# Reading a nanobody interface with ORF9

The target was ORF9: MAKNRSKKAARFGAFAERAAFGRYGLEPDRDSWHDARDRDGRPWDVKACMLSRDSARFRLWADQHSRLRSEGGGYVFVGYLPRGSGIQVKQMRTVRAASITAEFYTAGNHAKGDQLKIPPRAVFVR

The starting nanobody, numbered sequentially along its chain, was: EVQLVESGGGLVQAGGSLRLSCVASGISIKKDTMAWYRQPPGNERDWVATILMGSTTYADSVKGRFTVSRDNAKNTLYLQMNSLEPEDTATYYCWDVEHRIWGQGTLVTVSS

Predicted structure:
């Protein structure tokens, strides 16, 4: 039987999300369009990727991005590695949606709308 | 009633140690993401440390000096603070991410 990669990836994503909430004091939000709100009520979405893959990318969606920008919110980007049954967070930072100037593009024939893919190097440049 | 109650704060000389406790009642913290924050006098609340399952992370200013841990049998979160410095003076709060509750805080004063 093939491994269930989507269950493992979902578990790692949940760990990364919770680490972001603890790090930045974010309260989980039951609204399905974003993950959490900060103490000022600004919305935040957690984007996580596994750093062990050269092709790793964060994917942003134009509709969500527009809502985050209009409410003064942004993203928490999390770069992690697997560690046992969990993860080790290697890098994490917040980025306001308004500070992302790259253009979204059409992602083929899906109705999910335009997207933007960002390599971890572009987020975590220090 | 659901509460987080911090204790163990006090006055300590620089170089000293304290262990803070955060006792939860009305909820179990066993599976929860928990964090410690601190608020220096006249400043905003700053992140100190987070624990999720067996994974811990720390602010750079406290790495190597502070250790967060959890005792599930006592439903208690701990912060062991060693090599304390005057800039560690703050009210310390514990926070449960899943239940979205903060404790009331415990004051730590580090004198030079």
């Amino acid at each position: 039987m093939a491994k269930n990669r989507s269950k493992k990836a979902a578990r790692f994503g949940a760990f990364a999300e919770r680490a972001a909430f603890g790090r930045y004091g974010l309260e989980p939000d039951r609204d399905s369009w974003h993950d959490a709100r900060d103490r000022d009520g600004r919305p935040w979405d957690v984007k996580a990727c596994m750093l062990s893959r050269d092709s790793a990318r964060f994917r942003l969606w134009a509709d969500q991005h527009s809502r985050l920008r209009s409410e003064g919110g942004g993203y928490v980007f999390v770069g992690y590695l697997p560690r046992g049954s969990g993860i080790q967070v290697k890098q994490m930072r917040t980025v306001r949606a308004a500070s992302i100037t790259a253009e979204f593009y059409t992602a083929g024939n899906h109705a999910k709308g335009d997207q933007l893919k960002i390599p971890p190097r572009a987020v975590f440049v220090r | 009633e659901v509460q987080l109650v911090e204790s163990g704060g006090g006055l300590v000389q620089a170089g000293g140690s304290l262990r803070l406790s955060c006792v939860a009642s009305g909820i179990s913290i066993k599976k929860d993401t928990m964090a410690w924050y601190r608020q220096p006098p006249g400043n905003e609340r700053d992140w100190v440390a987070t624990i999720l399952m067996g994974s811990t992370t720390y602010a750079d200013s406290v790495k190597g000096r502070f250790t967060v841990s959890r005792d599930n049998a006592k439903n208690t979160l701990y912060l062991q603070m060693n090599s304390l410095e005057p800039e560690d003076t703050a009210t310390y709060y514990c926070w449960d991410v899943e239940h979205r509750i903060w404790g009331q805080g415990t004051l730590v004063t580090v004198s030079s």

All structures and outcomes here came from computed predictions of the interface, not from measurements.

## The binder's loops around the target helix

The first design changed binder threonine 50 to alanine and arginine 100 to isoleucine. Thr50 had touched target Gly22 and hydrogen-bonded to its backbone, while Arg100 had touched target Glu27 and bonded to Pro28's backbone. Modelling the pair suggested poorer binding. No reliable pose emerged, and either lost bond could have mattered.

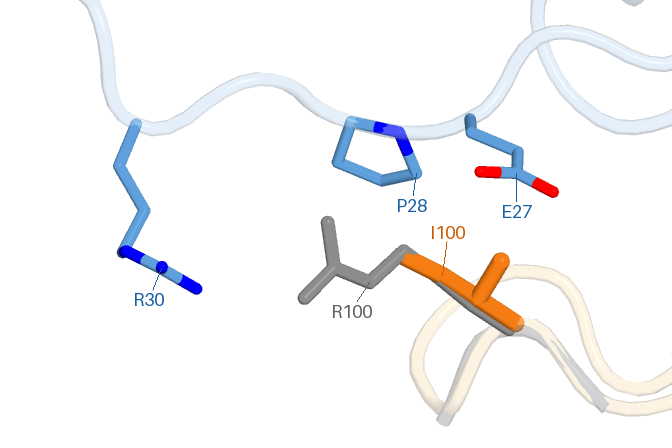
Arginine 100 to isoleucine, overlaid on the earlier pose, with the old side chain gray, the new one orange, and target Glu27, Pro28 and Arg30 blue. Only one of the repeated predictions is pictured each time, with dashes for its possible hydrogen bonds; only those that persist from model to model count as bonds in the text.

The next design changed threonine 50 to isoleucine, against target Gly22, and serine 55 to threonine, where serine had grazed target Ile87. Predicted affinity was reduced. The binder's placement was uncertain, but isoleucine, like alanine, lacks a hydroxyl, a possible shared cause.

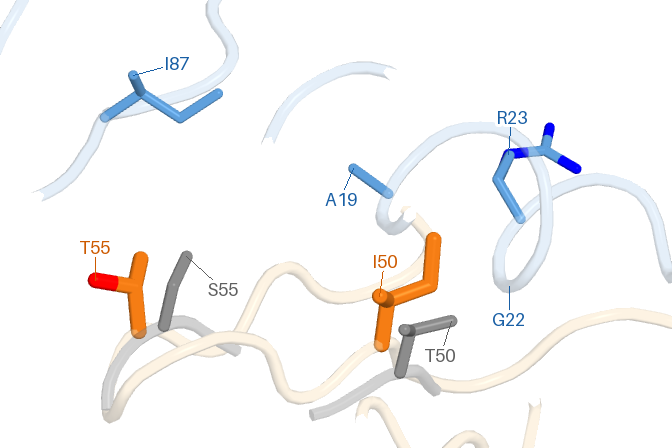
Threonine 50 to isoleucine and serine 55 to threonine, near target Gly22, Arg23 and Ile87.

Mutating threonine 33 to serine trimmed a CDR1 residue that had rested on target Arg18. With serine in place, the binder was expected to bind worse. Its contacts could not be assigned, though the missing methyl group may have supplied useful packing.

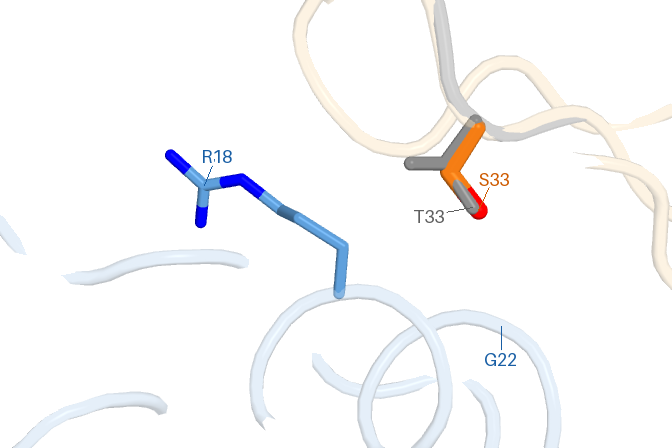
Threonine 33 to serine, overlaid on the earlier pose beside target Arg18 and Gly22.

In CDR3, tryptophan 95 to tyrosine replaced a ring system lying against target Gly25 and Leu26. When tyrosine went in, predicted affinity fell. The pose was unresolved; perhaps a single ring covered this loop too sparsely.

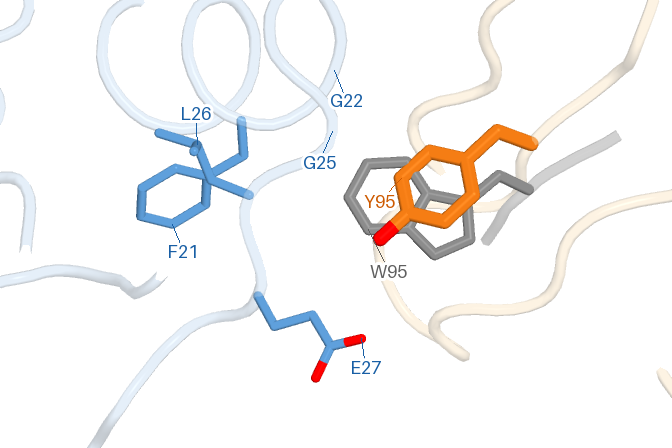
Tryptophan 95 to tyrosine, near target Phe21, Gly25 and Leu26.

## CDR2 between helix and strand

Still on the starting sequence, glycine 54 to glutamate added a charge at a position without persistent target contact. Computed affinity held roughly steady. Glu54 found no lasting partner either, probably facing solvent. Elsewhere, binder Met53 met target Phe15, while binder Arg45 approached the similarly charged target Arg39. The mutation was not kept.

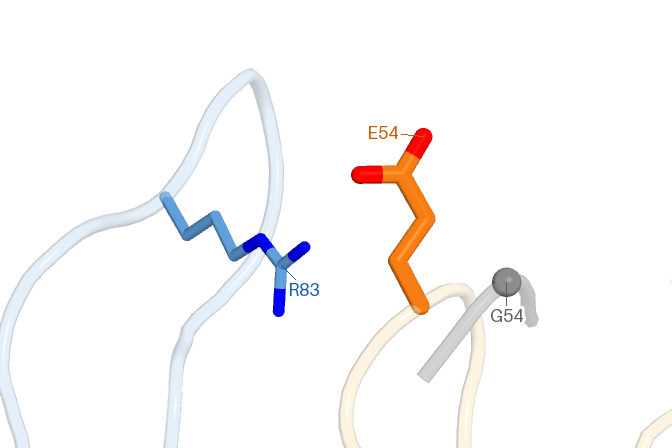
Glycine 54 to glutamate, near target Arg83.

Leucine 52 to isoleucine reshaped a side chain that had packed against target Phe15 and Arg18. So edited, the binder was predicted to bind more strongly, and it became the best design so far. Ile52 touched target Ala19 and Ile87 instead. Binder Met53 met target Phe15 and paired backbones with Ile87, and binder Gly54's backbone bonded to target Arg83. Branching nearer the backbone apparently let CDR2 settle against the target strand.

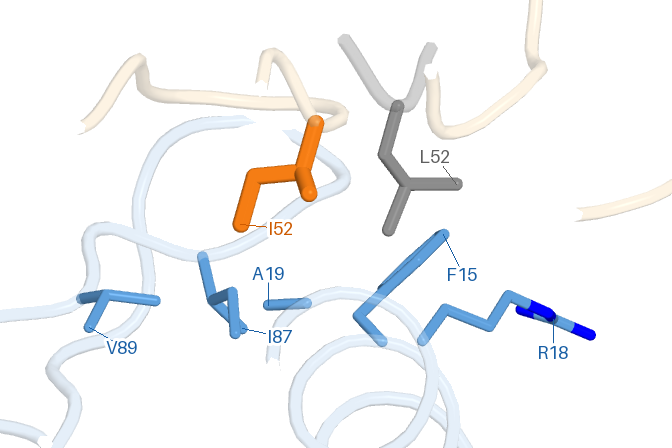
Leucine 52 to isoleucine, among target Phe15, Arg18, Ala19 and Ile87.

## The helix face and its flanks

The next design combined alanine 35 to asparagine with arginine 100 to tyrosine, at positions touching target Gly22 and Pro28, respectively. The calculation suggested poorer binding than the Ile52 design. Both contacts survived, and Tyr100 also reached target Arg30, so the contacts did not explain the decline.

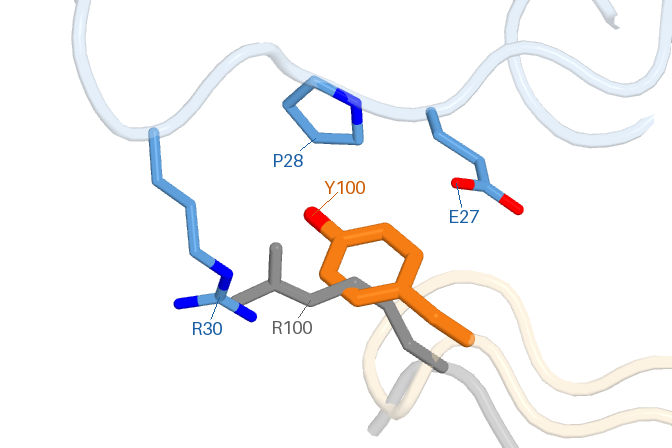
Arginine 100 to tyrosine, beside target Glu27, Pro28 and Arg30.

Glycine 54 to aspartate altered the residue whose backbone now bonded to target Arg83. Modelled affinity was lower. That bond disappeared, as did the contacts of binder Ile52 and Met53 with target Ile87, and Ile52 picked up target Phe15 and Arg18. Once seated against the strand, the loop may have needed glycine's flexibility.

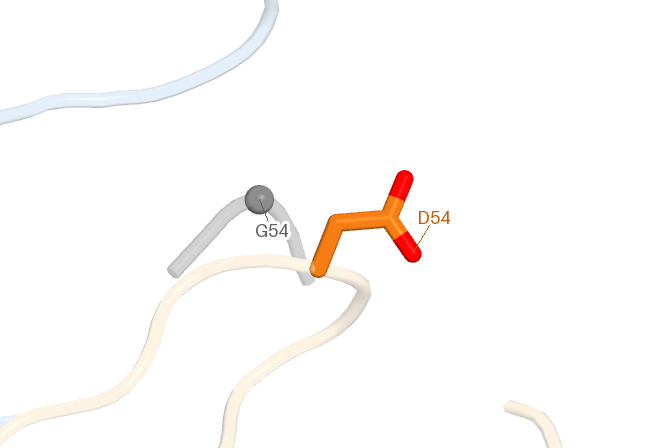
Glycine 54 to aspartate, with the earlier binder overlaid on the new pose.

Glutamate 98 to aspartate shortened a CDR3 residue that had both packed against target Arg18 and formed a salt bridge with it. With aspartate in place, the binder was expected to bind better, and the mutation was carried forward. The salt bridge persisted, binder Trp95 gained target Glu27, and binder Ala35 lost its packing against target Gly22. A shorter acid may have held the same charge pair with less side-chain freedom to give up.

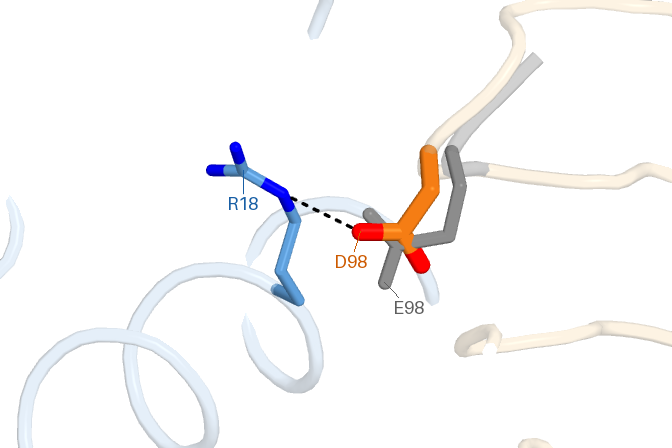
Glutamate 98 to aspartate, beside target Arg18.

Isoleucine 52 to valine then came with threonine 57 to leucine. Ile52 had contacted target Ala19 and Ile87, whereas Thr57 had scarcely reached target Val89. When both went in, predicted affinity rose, making this the best design so far. Val52 sat against target Phe15 and Ala19, Leu57 against target Val89, and binder Thr50 gained hydrogen bonds to the target backbone at Gly22 and Arg23. A better hydrophobic fit seemed likely, though neither mutation could be credited alone.

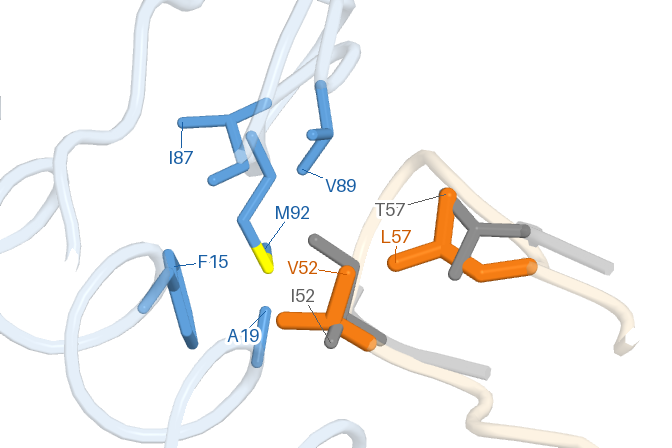
Isoleucine 52 to valine and threonine 57 to leucine, near target Phe15, Ala19 and Val89.

In CDR3, valine 97 to leucine accompanied arginine 100 to proline. Val97 had touched target Arg18 and Phe21; Arg100 had touched target Pro28 and bonded to the backbone of Asp29 and Arg30. With these introduced, computed affinity fell sharply. Leu97 kept both partners, but Pro100 made no stable contact, and binder Thr50 and Gly54 lost bonds to target Arg23 and Arg83. Proline's rigidity or leucine's bulk could have shifted the binder.

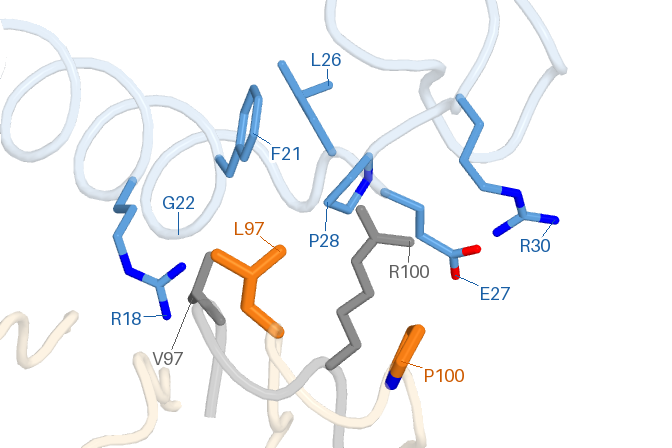
Valine 97 to leucine and arginine 100 to proline, near target Arg18, Phe21, Pro28 and Arg30.

Alanine 35 to isoleucine enlarged a residue that had only brushed target Gly22. This binder was predicted to bind far less strongly. It could not be placed reliably, but the result suggested that there was little room here: a light contact need not mean an empty pocket.

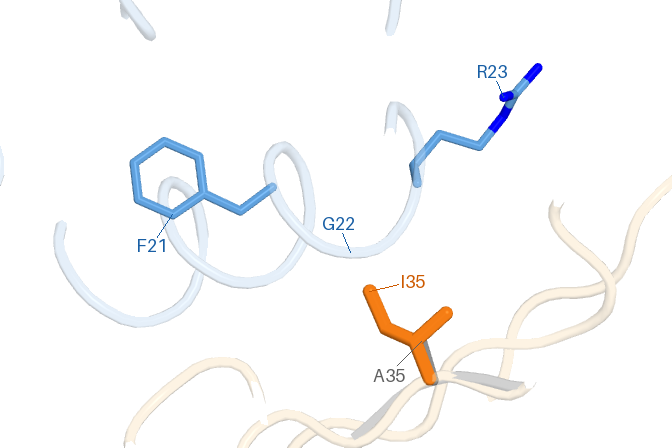
Alanine 35 to isoleucine, overlaid on the earlier pose beside target Phe21, Gly22 and Arg23.

## The target's exposed backbone

Another design paired valine 52 to isoleucine with glycine 54 to glutamate. Val52 had touched target Phe15 and Ala19, and Gly54 had bonded to target Arg83. Modelling pointed to poorer binding. Ile52 retained those partners and Glu54 bonded to target Ser85, but binder Thr50 lost its hold on target Gly22 and Arg23. Either mutation might have displaced CDR2, at a cost the new bond did not repay.

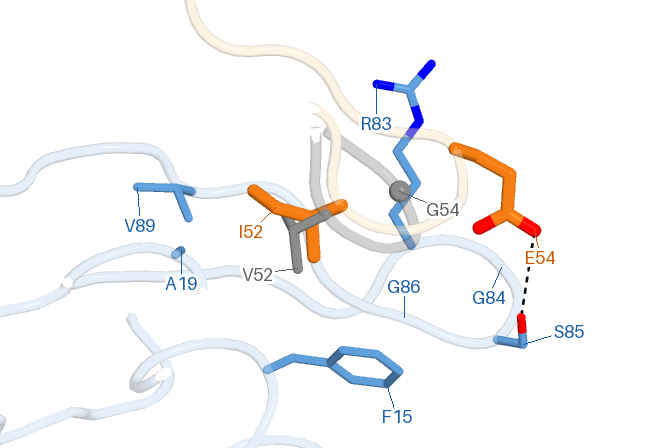
Valine 52 to isoleucine and glycine 54 to glutamate, near target Phe15, Ala19, Arg83 and Ser85.

Serine 55 to tryptophan was tried with valine 97 to threonine. Ser55 had hydrogen-bonded to the target backbone at Ile87 and Val89, and Val97 had lain against target Arg18 and Phe21. Predicted affinity was severely compromised. Without a trustworthy pose the cause stayed open: tryptophan might have crowded the strand, or threonine might have put a hydroxyl against a nonpolar surface.

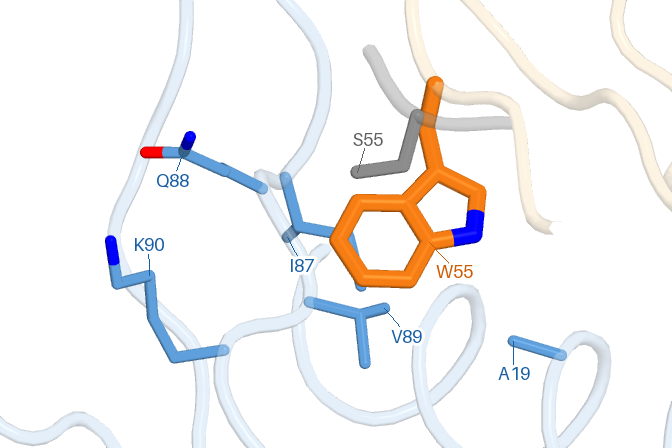
Serine 55 to tryptophan, overlaid on the earlier pose beside target Ile87, Gln88 and Val89.

Arginine 100 to tyrosine, now alone, replaced the residue spanning target Pro28, Asp29 and Arg30. With tyrosine in place, the binder was expected to bind about as well, and arginine stayed. Tyr100 kept only the Pro28 packing, while binder Trp102 bonded to target Glu27, perhaps compensating. This hinted that Asn35 had caused the earlier paired decline, although the surrounding sequence had since changed.

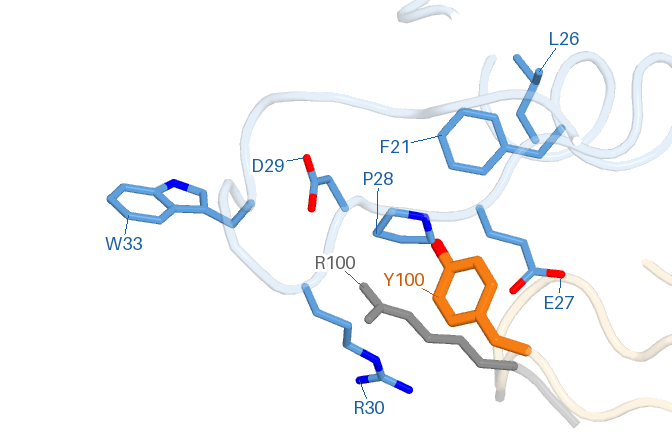
Arginine 100 to tyrosine, near target Glu27, Pro28, Asp29 and Arg30.

Methionine 53 to glutamate came with leucine 57 to asparagine. Met53 had touched target Phe15 and paired backbones with Ile87; Leu57 had covered target Val89. When these went in, modelled affinity dropped steeply. The new side chains still reached Phe15 and Val89, but the backbone pairing vanished, along with hydrogen bonds from binder Thr50 and Gly54. Polar groups probably paid to shed water against this hydrophobic patch, though their separate effects were unknown.

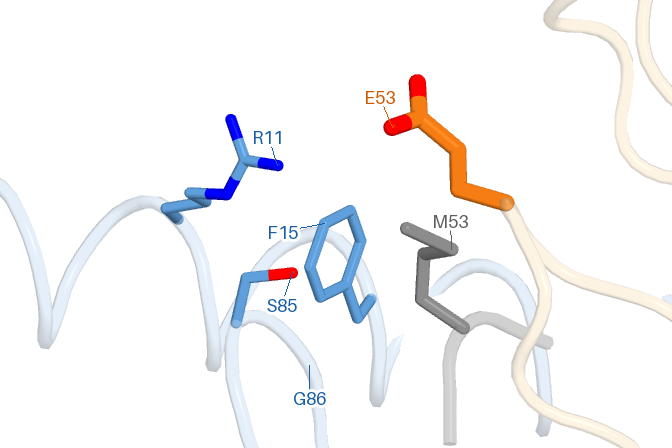
Methionine 53 to glutamate, near target Arg11, Phe15, Ser85 and Gly86.

Threonine 50 to asparagine exchanged the residue bonded to the target backbone at Gly22 and Arg23. With asparagine introduced, predicted affinity fell. Asn50 still touched Gly22 but bonded to target Ala19's backbone instead, and binder Ser55 lost its backbone pairing with target Ile87. The longer amide apparently could not reproduce the hydroxyl's geometry.

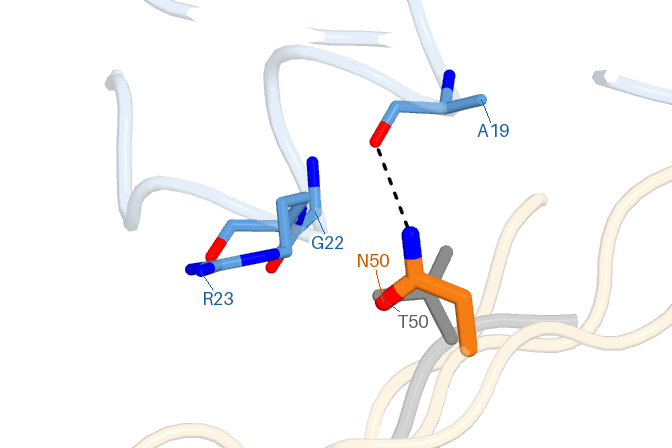
Threonine 50 to asparagine, beside target Ala19, Gly22 and Arg23.

## The whole interface

The best design overall carried leucine 52 to valine, threonine 57 to leucine and glutamate 98 to aspartate. Its interface was modelled with confidence, and it was predicted to bind far better than the start.

Its sequence was: EVQLVESGGGLVQAGGSLRLSCVASGISIKKDTMAWYRQPPGNERDWVATIVMGSTLYADSVKGRFTVSRDNAKNTLYLQMNSLEPEDTATYYCWDVDHRIWGQGTLVTVSS

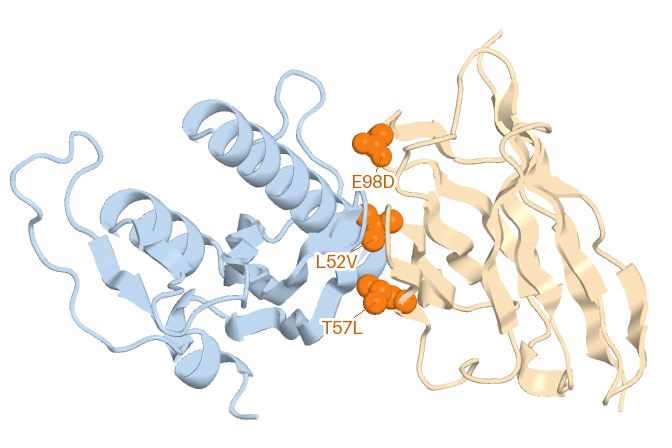
The final complex, with the target pale blue, the binder pale orange, and side chains that differ from the start as orange spheres.

Against the target helix, the predictions favored binder Thr33 on Arg18, a small Ala35, and Thr50's hydroxyl at the Gly22 and Arg23 backbone. Framework Tyr37 and Trp47 also bonded to the target backbone but were never varied. In CDR3, the preferred set was a broad Trp95 ring, a compact Val97, and a short acid at 98 for target Arg18, with arginine or tyrosine at 100 against target Pro28.

In CDR2, the predictions favored a beta-branched hydrophobic residue at 52, nonpolar Met53 and Leu57 on target Phe15 and Val89, and small Gly54 and Ser55 bonding to the target strands. They argued against enlarging binder position 35, replacing Thr50, shrinking Thr33 or Trp95, and placing an acid at 54 once the loop lay against the strand. With less certainty, because the mutations came in pairs, they also disfavored polar residues at 53 and 57, bulk at 55, and proline at 100.